A phenylalanine near the amino terminus is the lone aromatic residue in this site on the large ribosomal subunit protein uL29 from a Planctomycetota bacterium. The rest of the site is mostly helical, with small and aliphatic side chains lying among many arginines and a few acids.

The target sequence: MTFDALRGQPEKELQAKQNQLAQENFKAQFTTEAMTPQRGTEIRNRRRELARIRTVLEGRKALERAKAEEQTIEGKLKLLGKPHEGDQAQKRSRTKLKNRLSQVKRTIRELDALSKGK

The starting design, a 63-residue minibinder: DYIRRLKDILDELSEGPDDPDDLRDIIELLSIIFRNSVDDDDDDDDDEVYRAFKRLFIYVYHN

In silico complex, binder last:
Amino acid sequence: MTFDALRGQPEKELQAKQNQLAQENFKAQFTTEAMTPQRGTEIRNRRRELARIRTVLEGRKALERAKAEEQTIEGKLKLLGKPHEGDQAQKRSRTKLKNRLSQVKRTIRELDALSKGK
Amino acid sequence: DYIRRLKDILDELSEGPDDPDDLRDIIELLSIIFRNSVDDDDDDDDDEVYRAFKRLFIYVYHN
């Protein structure tokens, strides 16, 4: 199954496929059958599909983490409010949070774009 | 922790020819995850992940 097709599937189906493919490769490891080129190709193909599934799941985890971080930073900025006159430490902290927020928003846009198939 | 998971995925992808169109999308997604996870003060394992990305990137864009 291609990466593009996998991106469209629910997490539950991806986890089920991951478990199935991992189980099939585990069983192939302990078989007494002679290794053939076709059997080797099947094992490699299952490992590549597992890597594709892991990639999709990691991308979804990364998107969730980025959204949670966005909310955390926005909350911290609200608590800081406007800087008190002469408070350079608060001013630097606020700037650092704004820079991180901009980066996090970019990451969310990029991950959302990659989660959408054609 | 997820740096190690990224390295594992990249190692599996490096195991031989795969569809370049699939690999391009996979590499792009993984690079975004890696860039967002790396701090400038952080660890030596980043070099191994960076080299793995470079090998796959060259493969995709030179085929």
């Amino acid at each position: 199954m291609t990466f593009d097709a996998l991106r469209g599937q629910p997490e539950k189906e991806l986890q089920a496929k991951q478990n199935q493919l991992a189980q099939e490769n585990f069983k192939a490891q302990f078989t007494t059958e002679a290794m053939t080129p076709q059997r080797g190709t099947e094992i490699r193909n299952r490992r590549r599909e597992l890597a594709r599934i892991r990639t999709v799941l990691e991308g979804r985890k990364a998107l969730e983490r980025a959204k949670a971080e966005e909310q955390t930073i926005e909350g911290k900025l609200k608590l800081l409010g406007k800087p008190h006159e002469g408070d350079q430490a608060q001013k630097r902290s606020r700037t650092k949070l704004k820079n991180r927020l901009s980066q996090v928003k970019r990451t969310i846009r990029e991950l959302d774009a990659l989660s959408k198939g054609k | 922790d997820y740096i190690r998971r990224l390295k594992d995925i990249l190692d599996e992808l490096s195991e031989g020819p795969d569809d370049p169109d699939d690999l391009r999308d996979i590499i792009e997604l993984l690079s975004i995850i890696f860039r967002n996870s790396v701090d400038d003060d952080d660890d030596d394992d980043d070099d191994e992940v960076y080299r793995a990305f470079k090998r796959l990137f060259i493969y995709v864009y030179h085929n």

All the structures and binding outcomes described here were computed, and none was measured.

The binder's first helix lay along the target's A51, R54 and E58, and the following loop passed target arginines R47, R48 and R52. Its second helix ran from the target's phenylalanine, F3, across T55, G59 and A62 to the stretch from T107 to L114. Each variant was made from the best design so far and compared with it.

The first replacement was E28->N, at a second-helix glutamate that rested against the target's L114. The ranking was essentially unchanged, and the starting design was kept. The shorter asparagine only grazed the leucine, which suggested that this contact contributed little.

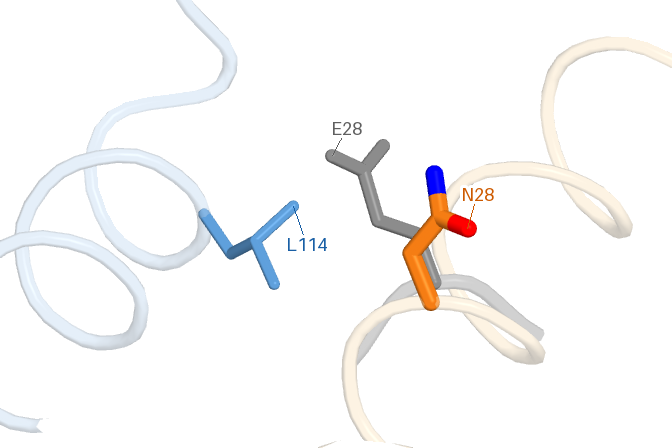
E28->N beside the target's L114, with the old side chain gray, the new one orange and target residues blue. Throughout, dashed lines are the polar contacts of just the one model drawn; the text goes by what most predictions agree on, which may be fewer bonds.

The next variant combined E15->T and D18->E in the loop with D22->G and D25->G in the second helix. These acids had formed salt bridges with the target's R47 (from E15), R52 (from D18 and D22) and R7 (from D25), and both helical aspartates touched target F3. It ranked lower and could not be placed reliably. Lost charge pairing and a helix loosened by glycines were both plausible causes.

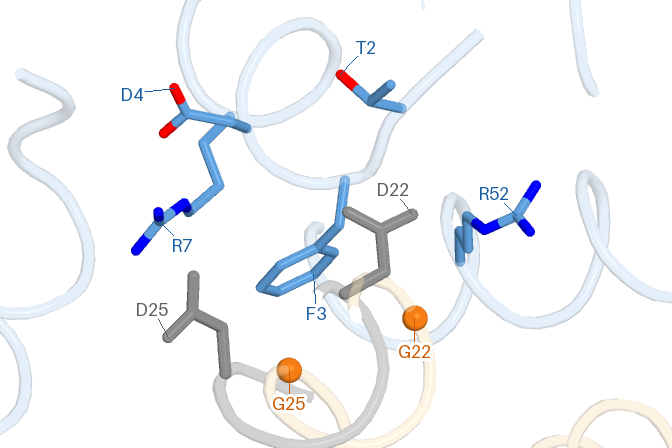
D22->G and D25->G near the target's F3, R7 and R52, with the variant laid onto the earlier pose.

E15->Q neutralized the partner of the target's R47, while N36->L changed a second-helix residue that touched target T107. Predicted binding held steady, and neither was adopted. The glutamine hardly reached R47, whereas the leucine added the target's A62 and A66 and a backbone hydrogen bond to R100. Either both changes were minor or they offset each other.

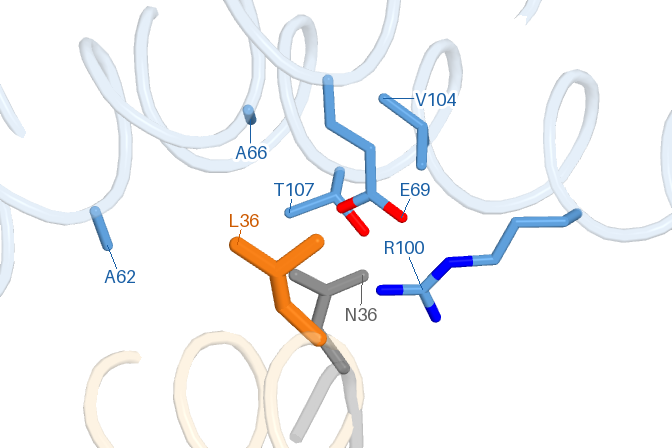
N36->L among the target's A62, A66, R100 and T107.

I9->V shortened a first-helix residue lying against the target's R54. This was predicted to diminish binding, and no dependable pose emerged. The extra carbon of isoleucine may have been needed to reach the nonpolar stem of the arginine.

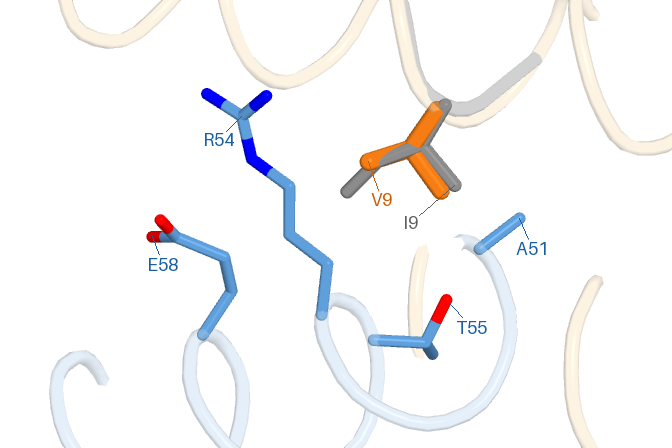
I9->V near the target's A51, R54, T55 and E58.

D22->E lengthened the acid that touched the target's T2 and F3, hydrogen-bonded to the F3 backbone and paired with R52. The variant ranked level and was not retained. Glutamate preserved the hydrogen bond and salt bridge, although binder D25 lost its pairing with target R7. Either length of acid seemed to fit.

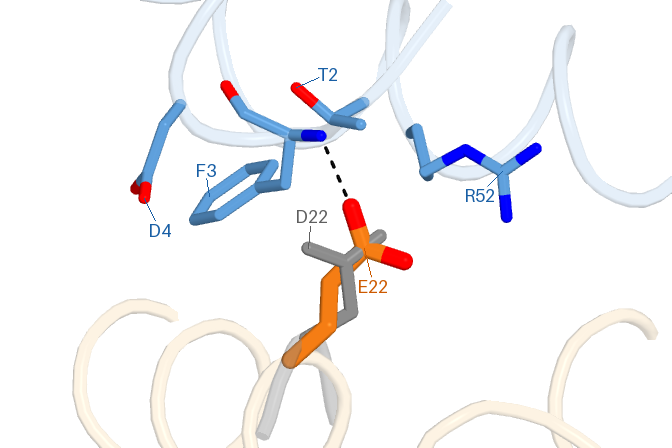
D22->E beside the target's T2, F3 and R52.

Y2->H altered a first-helix tyrosine resting on the target's R65, and D18->V came with it, removing an acid that lay against target R48 and paired with R52. The ranking fell sharply, with no trustworthy pose. Valine may have offered those arginines neither a charge nor a broad surface, but its effect could not be separated from the histidine's.

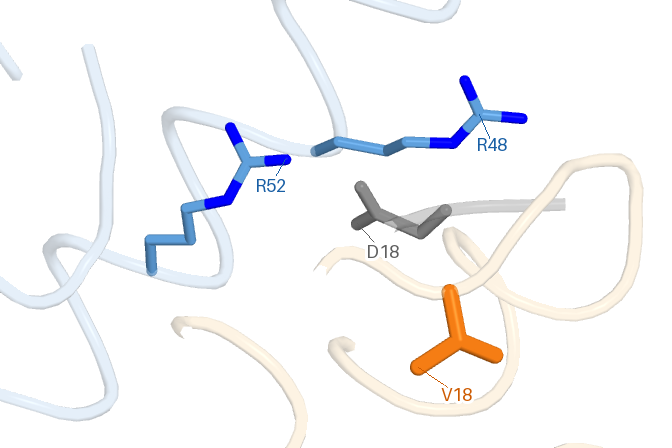
D18->V near the target's R48 and R52, with the variant laid onto the earlier pose.

L30->A trimmed a second-helix leucine that sat on the target's T55. On its own, it was predicted to diminish binding greatly, and the complex became uncertain. The leucine probably filled a nonpolar space over the threonine, and may also have supported the binder's fold.

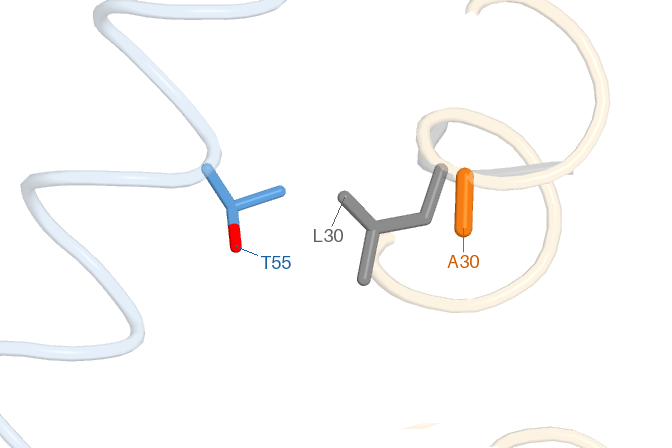
L30->A opposite the target's T55.

On the same helical face, I26->Y and I33->Q were made together. The first isoleucine had fitted against the target's F3, R52 and T55, and the second against its E58, G59 and A62. This variant ranked far lower and lacked a convincing pose. A bulky ring could have crowded the first site, or a polar amide could have been poorly suited to the second.

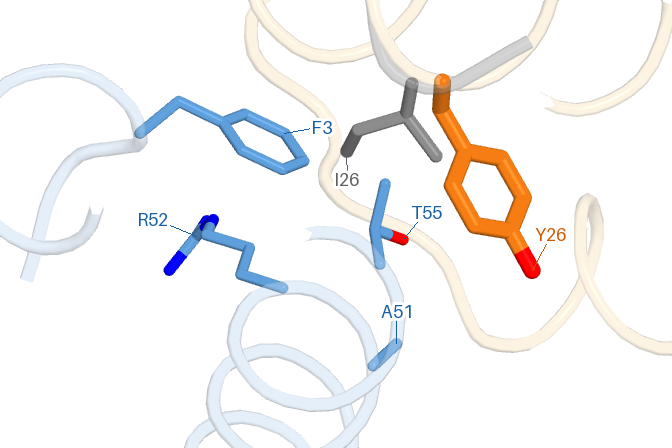
I26->Y among the target's F3, A51, R52 and T55.

N36->Y put an aromatic ring in place of the asparagine touching the target's T107. The variant ranked higher and became the best design so far. Tyrosine lay against the target's A66, R100 and T107 and hydrogen-bonded to E69. It apparently filled space between target helices that asparagine had left open.

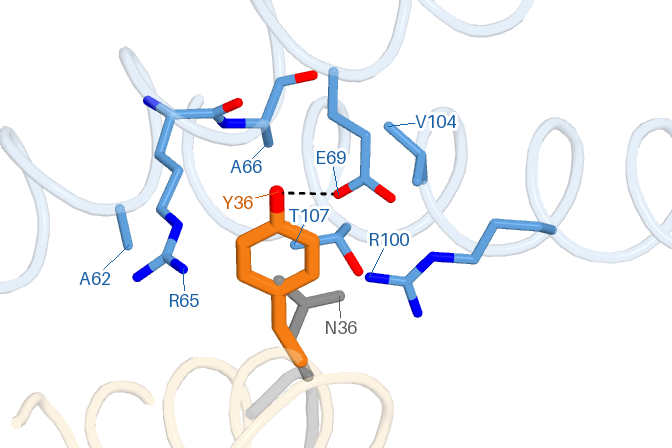
N36->Y among the target's A66, E69, R100 and T107.

E12->S changed a first-helix glutamate that only brushed the target's R47, A51 and R54. It was predicted to boost binding and was carried forward. Serine was just as loosely engaged, near target R47, R48 and A51, so the contacts did not explain the gain.

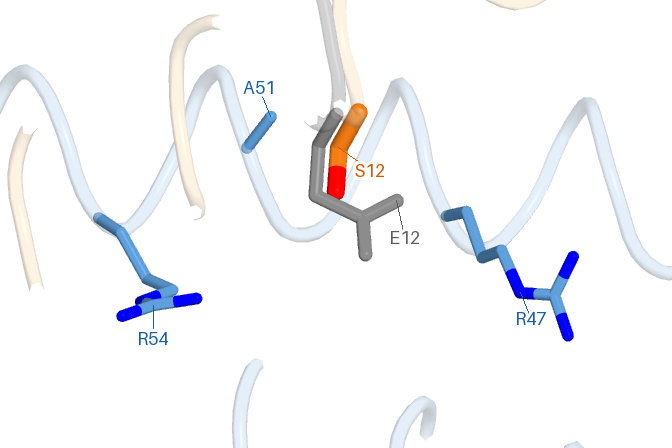
E12->S near the target's R47, A51 and R54.

Next came Y2->P, at a tyrosine that by then had no consistent target contact, with I32->V, at a second-helix residue against the target's E110 and L111. The pair ranked higher, and both were kept. Proline skimmed target R65, while valine held the old contacts and also met L114. A smaller side chain may have let the helix settle closer, or proline may have suited the start of the first helix.

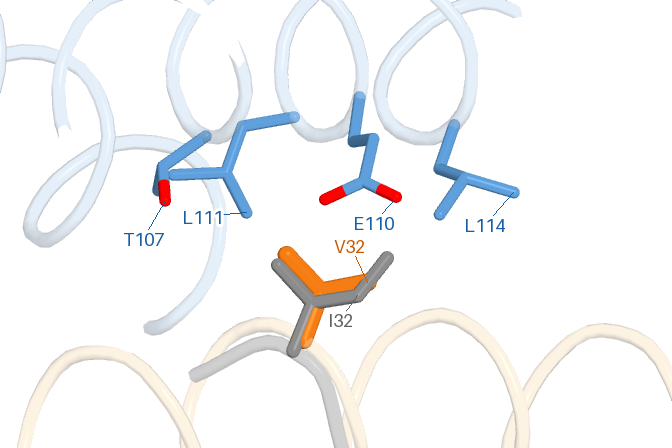
I32->V against the target's E110, L111 and L114.

P17->K replaced a loop proline whose backbone hydrogen-bonded to the target's R48, and I26->A cut back the residue against target F3, R52 and T55. Predicted binding was much diminished, and the binder's position could not be established. Alanine probably left a cavity, though a lysine beside arginines could also have hurt.

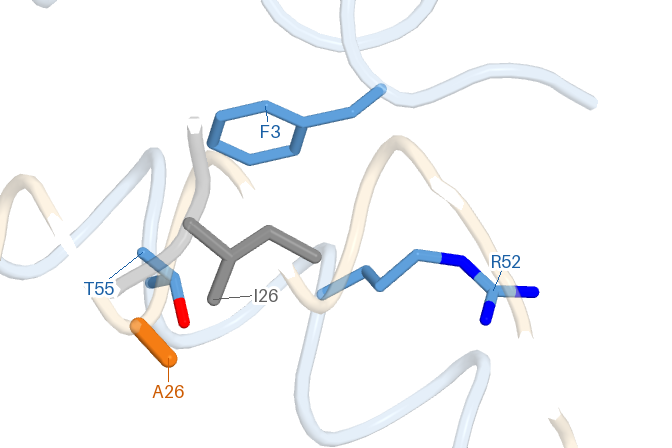
I26->A near the target's F3, R52 and T55, with the variant laid onto the earlier pose.

R5->K changed the first-helix partner of the target's E58, and E15->K reversed the loop charge that touched target R44 and paired with R47. The variant ranked lower. Binder K5 maintained its salt bridge, but K15 lost the one to R47 and scarcely met R44. Since neutral glutamine had been tolerated there, repulsion was a likelier explanation than the missing bridge alone.

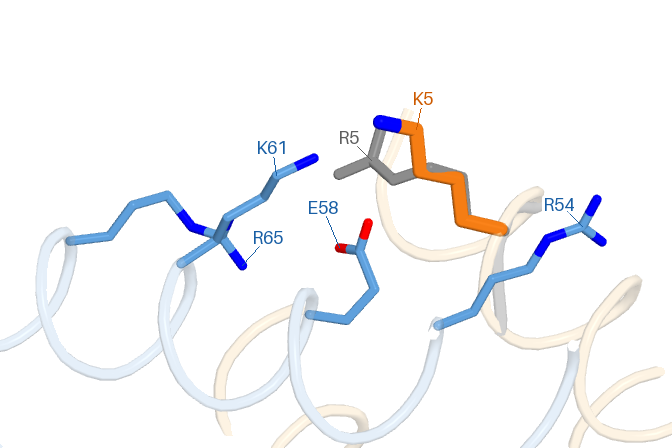
R5->K near the target's R54, E58, K61 and R65.

S12->E, D22->E, I26->M and I33->V were then combined. The serine had only grazed the target's R47, R48 and A51, and the aspartate had held its F3. Binder I26 had met target F3, R52 and T55, and I33 had met E58, G59 and A62. The set ranked higher and became the best design so far.

The restored E12 now paired with target R47, and E22 with R52. Methionine kept its predecessor's partners, while V33 retained only target A62, and binder L29 came against G59. Binder I9 and L13 left target A51, and E28 left L114. This looked like a small reseating of the helices, for which no single replacement could take the credit.

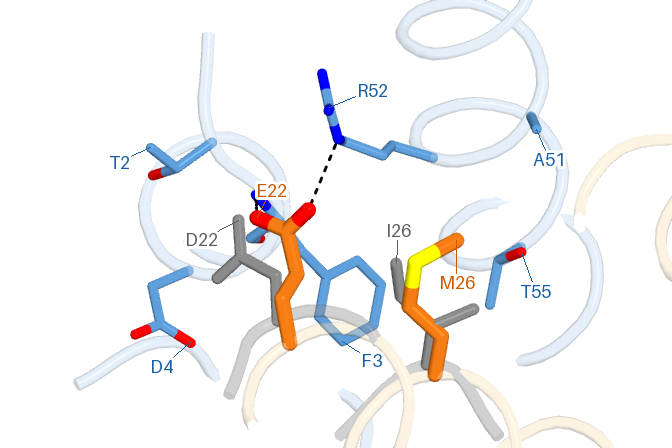
I26->M and D22->E beside the target's F3, R52 and T55.

E22->R reversed the charge of the residue that hydrogen-bonded to the target's F3 backbone and paired with R52. It ranked far lower. The arginine found no stable partner, and binder E12 lost its hold on target R47 and A51. Repulsion from the target's arginines probably displaced the binder.

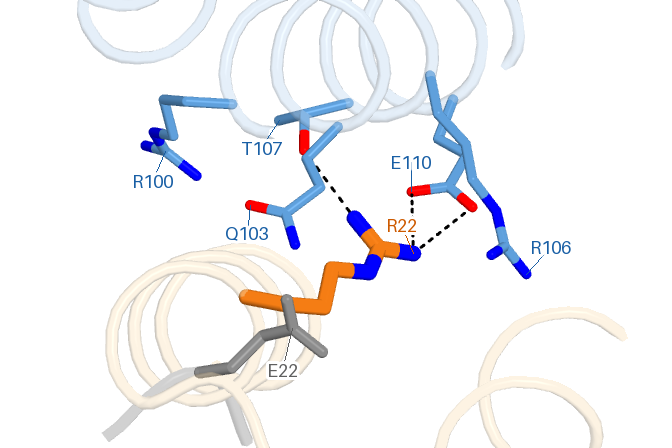
E22->R with the target's R100, Q103, R106, T107 and E110, with the old binder laid onto the new pose.

R5->E reversed the charge facing the target's E58, alongside P17->F at a proline now only in light contact with target R48. The ranking hardly moved, and neither was kept. Binder E5 sat near the like-charged E58 but paired with target R54, and the phenylalanine merely brushed R48. With both charges on offer, position 5 seemed able to switch partners.

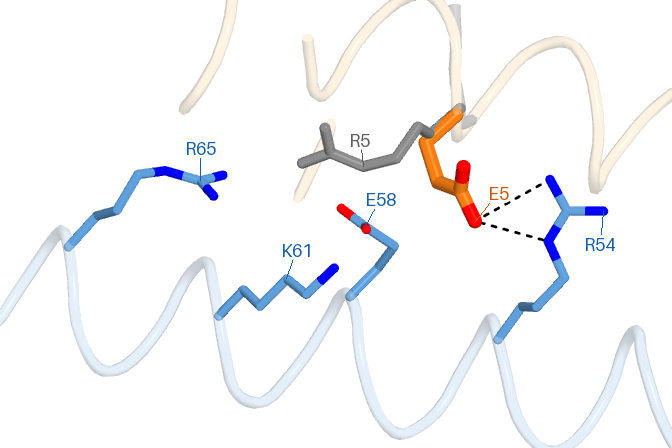
R5->E near the target's R54, E58, K61 and R65.

E22->A removed the acid engaging the target's F3 and R52. Its companion, Y36->F, removed the hydroxyl from a residue then touching target R65, A66, E69 and T107 and hydrogen-bonding to E69 and the R65 backbone. Predicted binding was about the same, so the best design so far stood. Alanine made little contact, and phenylalanine stayed against R65, A66 and T107 without hydrogen bonds. The ring thus appeared to matter more than the hydroxyl, and the acid at binder position 22 looked dispensable.

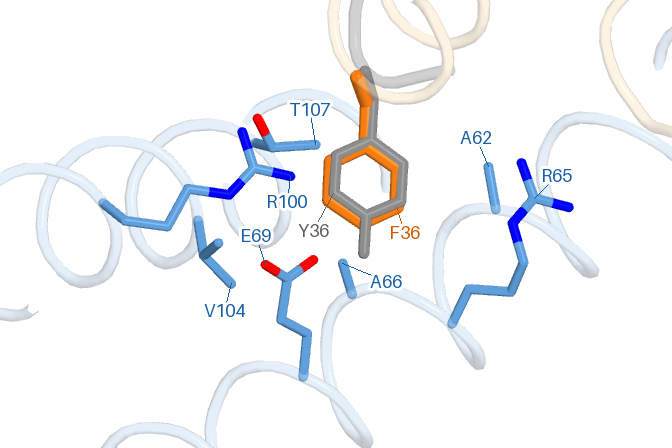
Y36->F among the target's R65, A66, E69 and T107.

E22->Y and M26->A changed both of those neighbors of the target's F3 and R52, the methionine also touching T55. This ranked lower. Tyrosine lay against F3 and R52 and hydrogen-bonded to the R52 backbone, but alanine barely reached F3 and T55, and binder E12 swapped target R47 for R54. The ring probably could not make up for the packing lost at position 26.

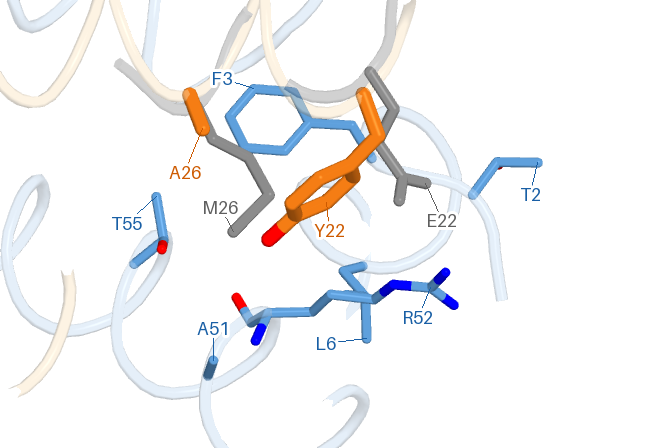
E22->Y and M26->A near the target's F3, R52 and T55.

D18->W replaced the loop acid paired with the target's R52, together with V38->R in the loop after the second helix, where valine had no regular target contact. The variant was predicted to boost binding, and both were adopted. Tryptophan spread across the target's R48, A51 and R52, while binder R38 remained unengaged. A broad ring suits arginine stems and their flat charged ends, making tryptophan the likelier contributor, although it was not tested alone.

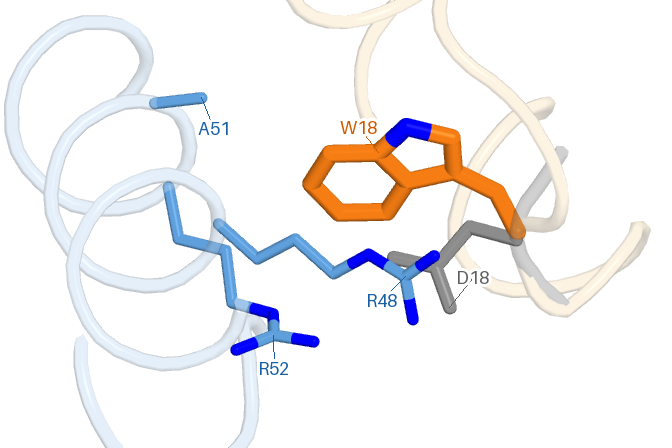
D18->W against the target's R48, A51 and R52.

That variant was the best overall and ranked far higher than the start, with a confidently predicted interface. It carried Y2->P, D18->W, D22->E, I26->M, I32->V, I33->V, N36->Y and V38->R, with position 12 back at glutamate.

The final sequence: DPIRRLKDILDELSEGPWDPDELRDMIELLSVVFRYSRDDDDDDDDDEVYRAFKRLFIYVYHN

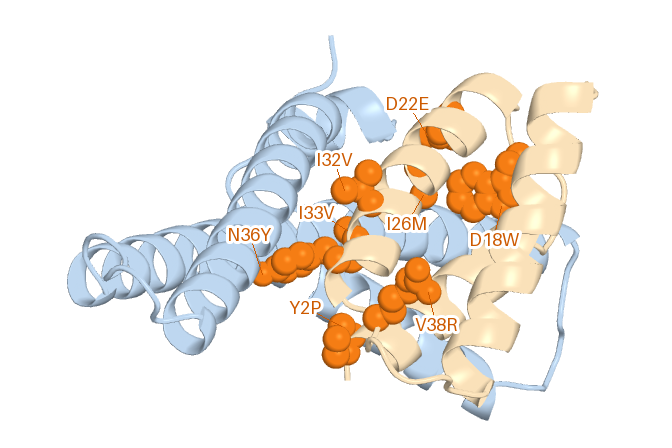
The final complex, with the target pale blue, the binder pale orange and side chains that differ from the start as orange spheres.

Taken together, the predictions favored a nonpolar helical face over the target's F3, T55, G59, A62 and L111. On the binder, that meant methionine or isoleucine at 26, leucine at 29 (never varied) and 30, and small branched side chains at 32 and 33, with isoleucine at 9 against target R54. They also favored aromatic rings at either end of that face: tyrosine or phenylalanine at 36, against target R65, A66 and T107, and probably tryptophan at 18, against R48 and R52.

Acids at binder positions 12, 22 and 25 complemented the target's arginines, though individual salt bridges often appeared expendable. The predictions argued most clearly against shortening 9 or 30 and against a positive charge at 22. On the evidence of combined replacements only, they also disfavored alanine at 26, lysine at 15 and glycines in the second helix.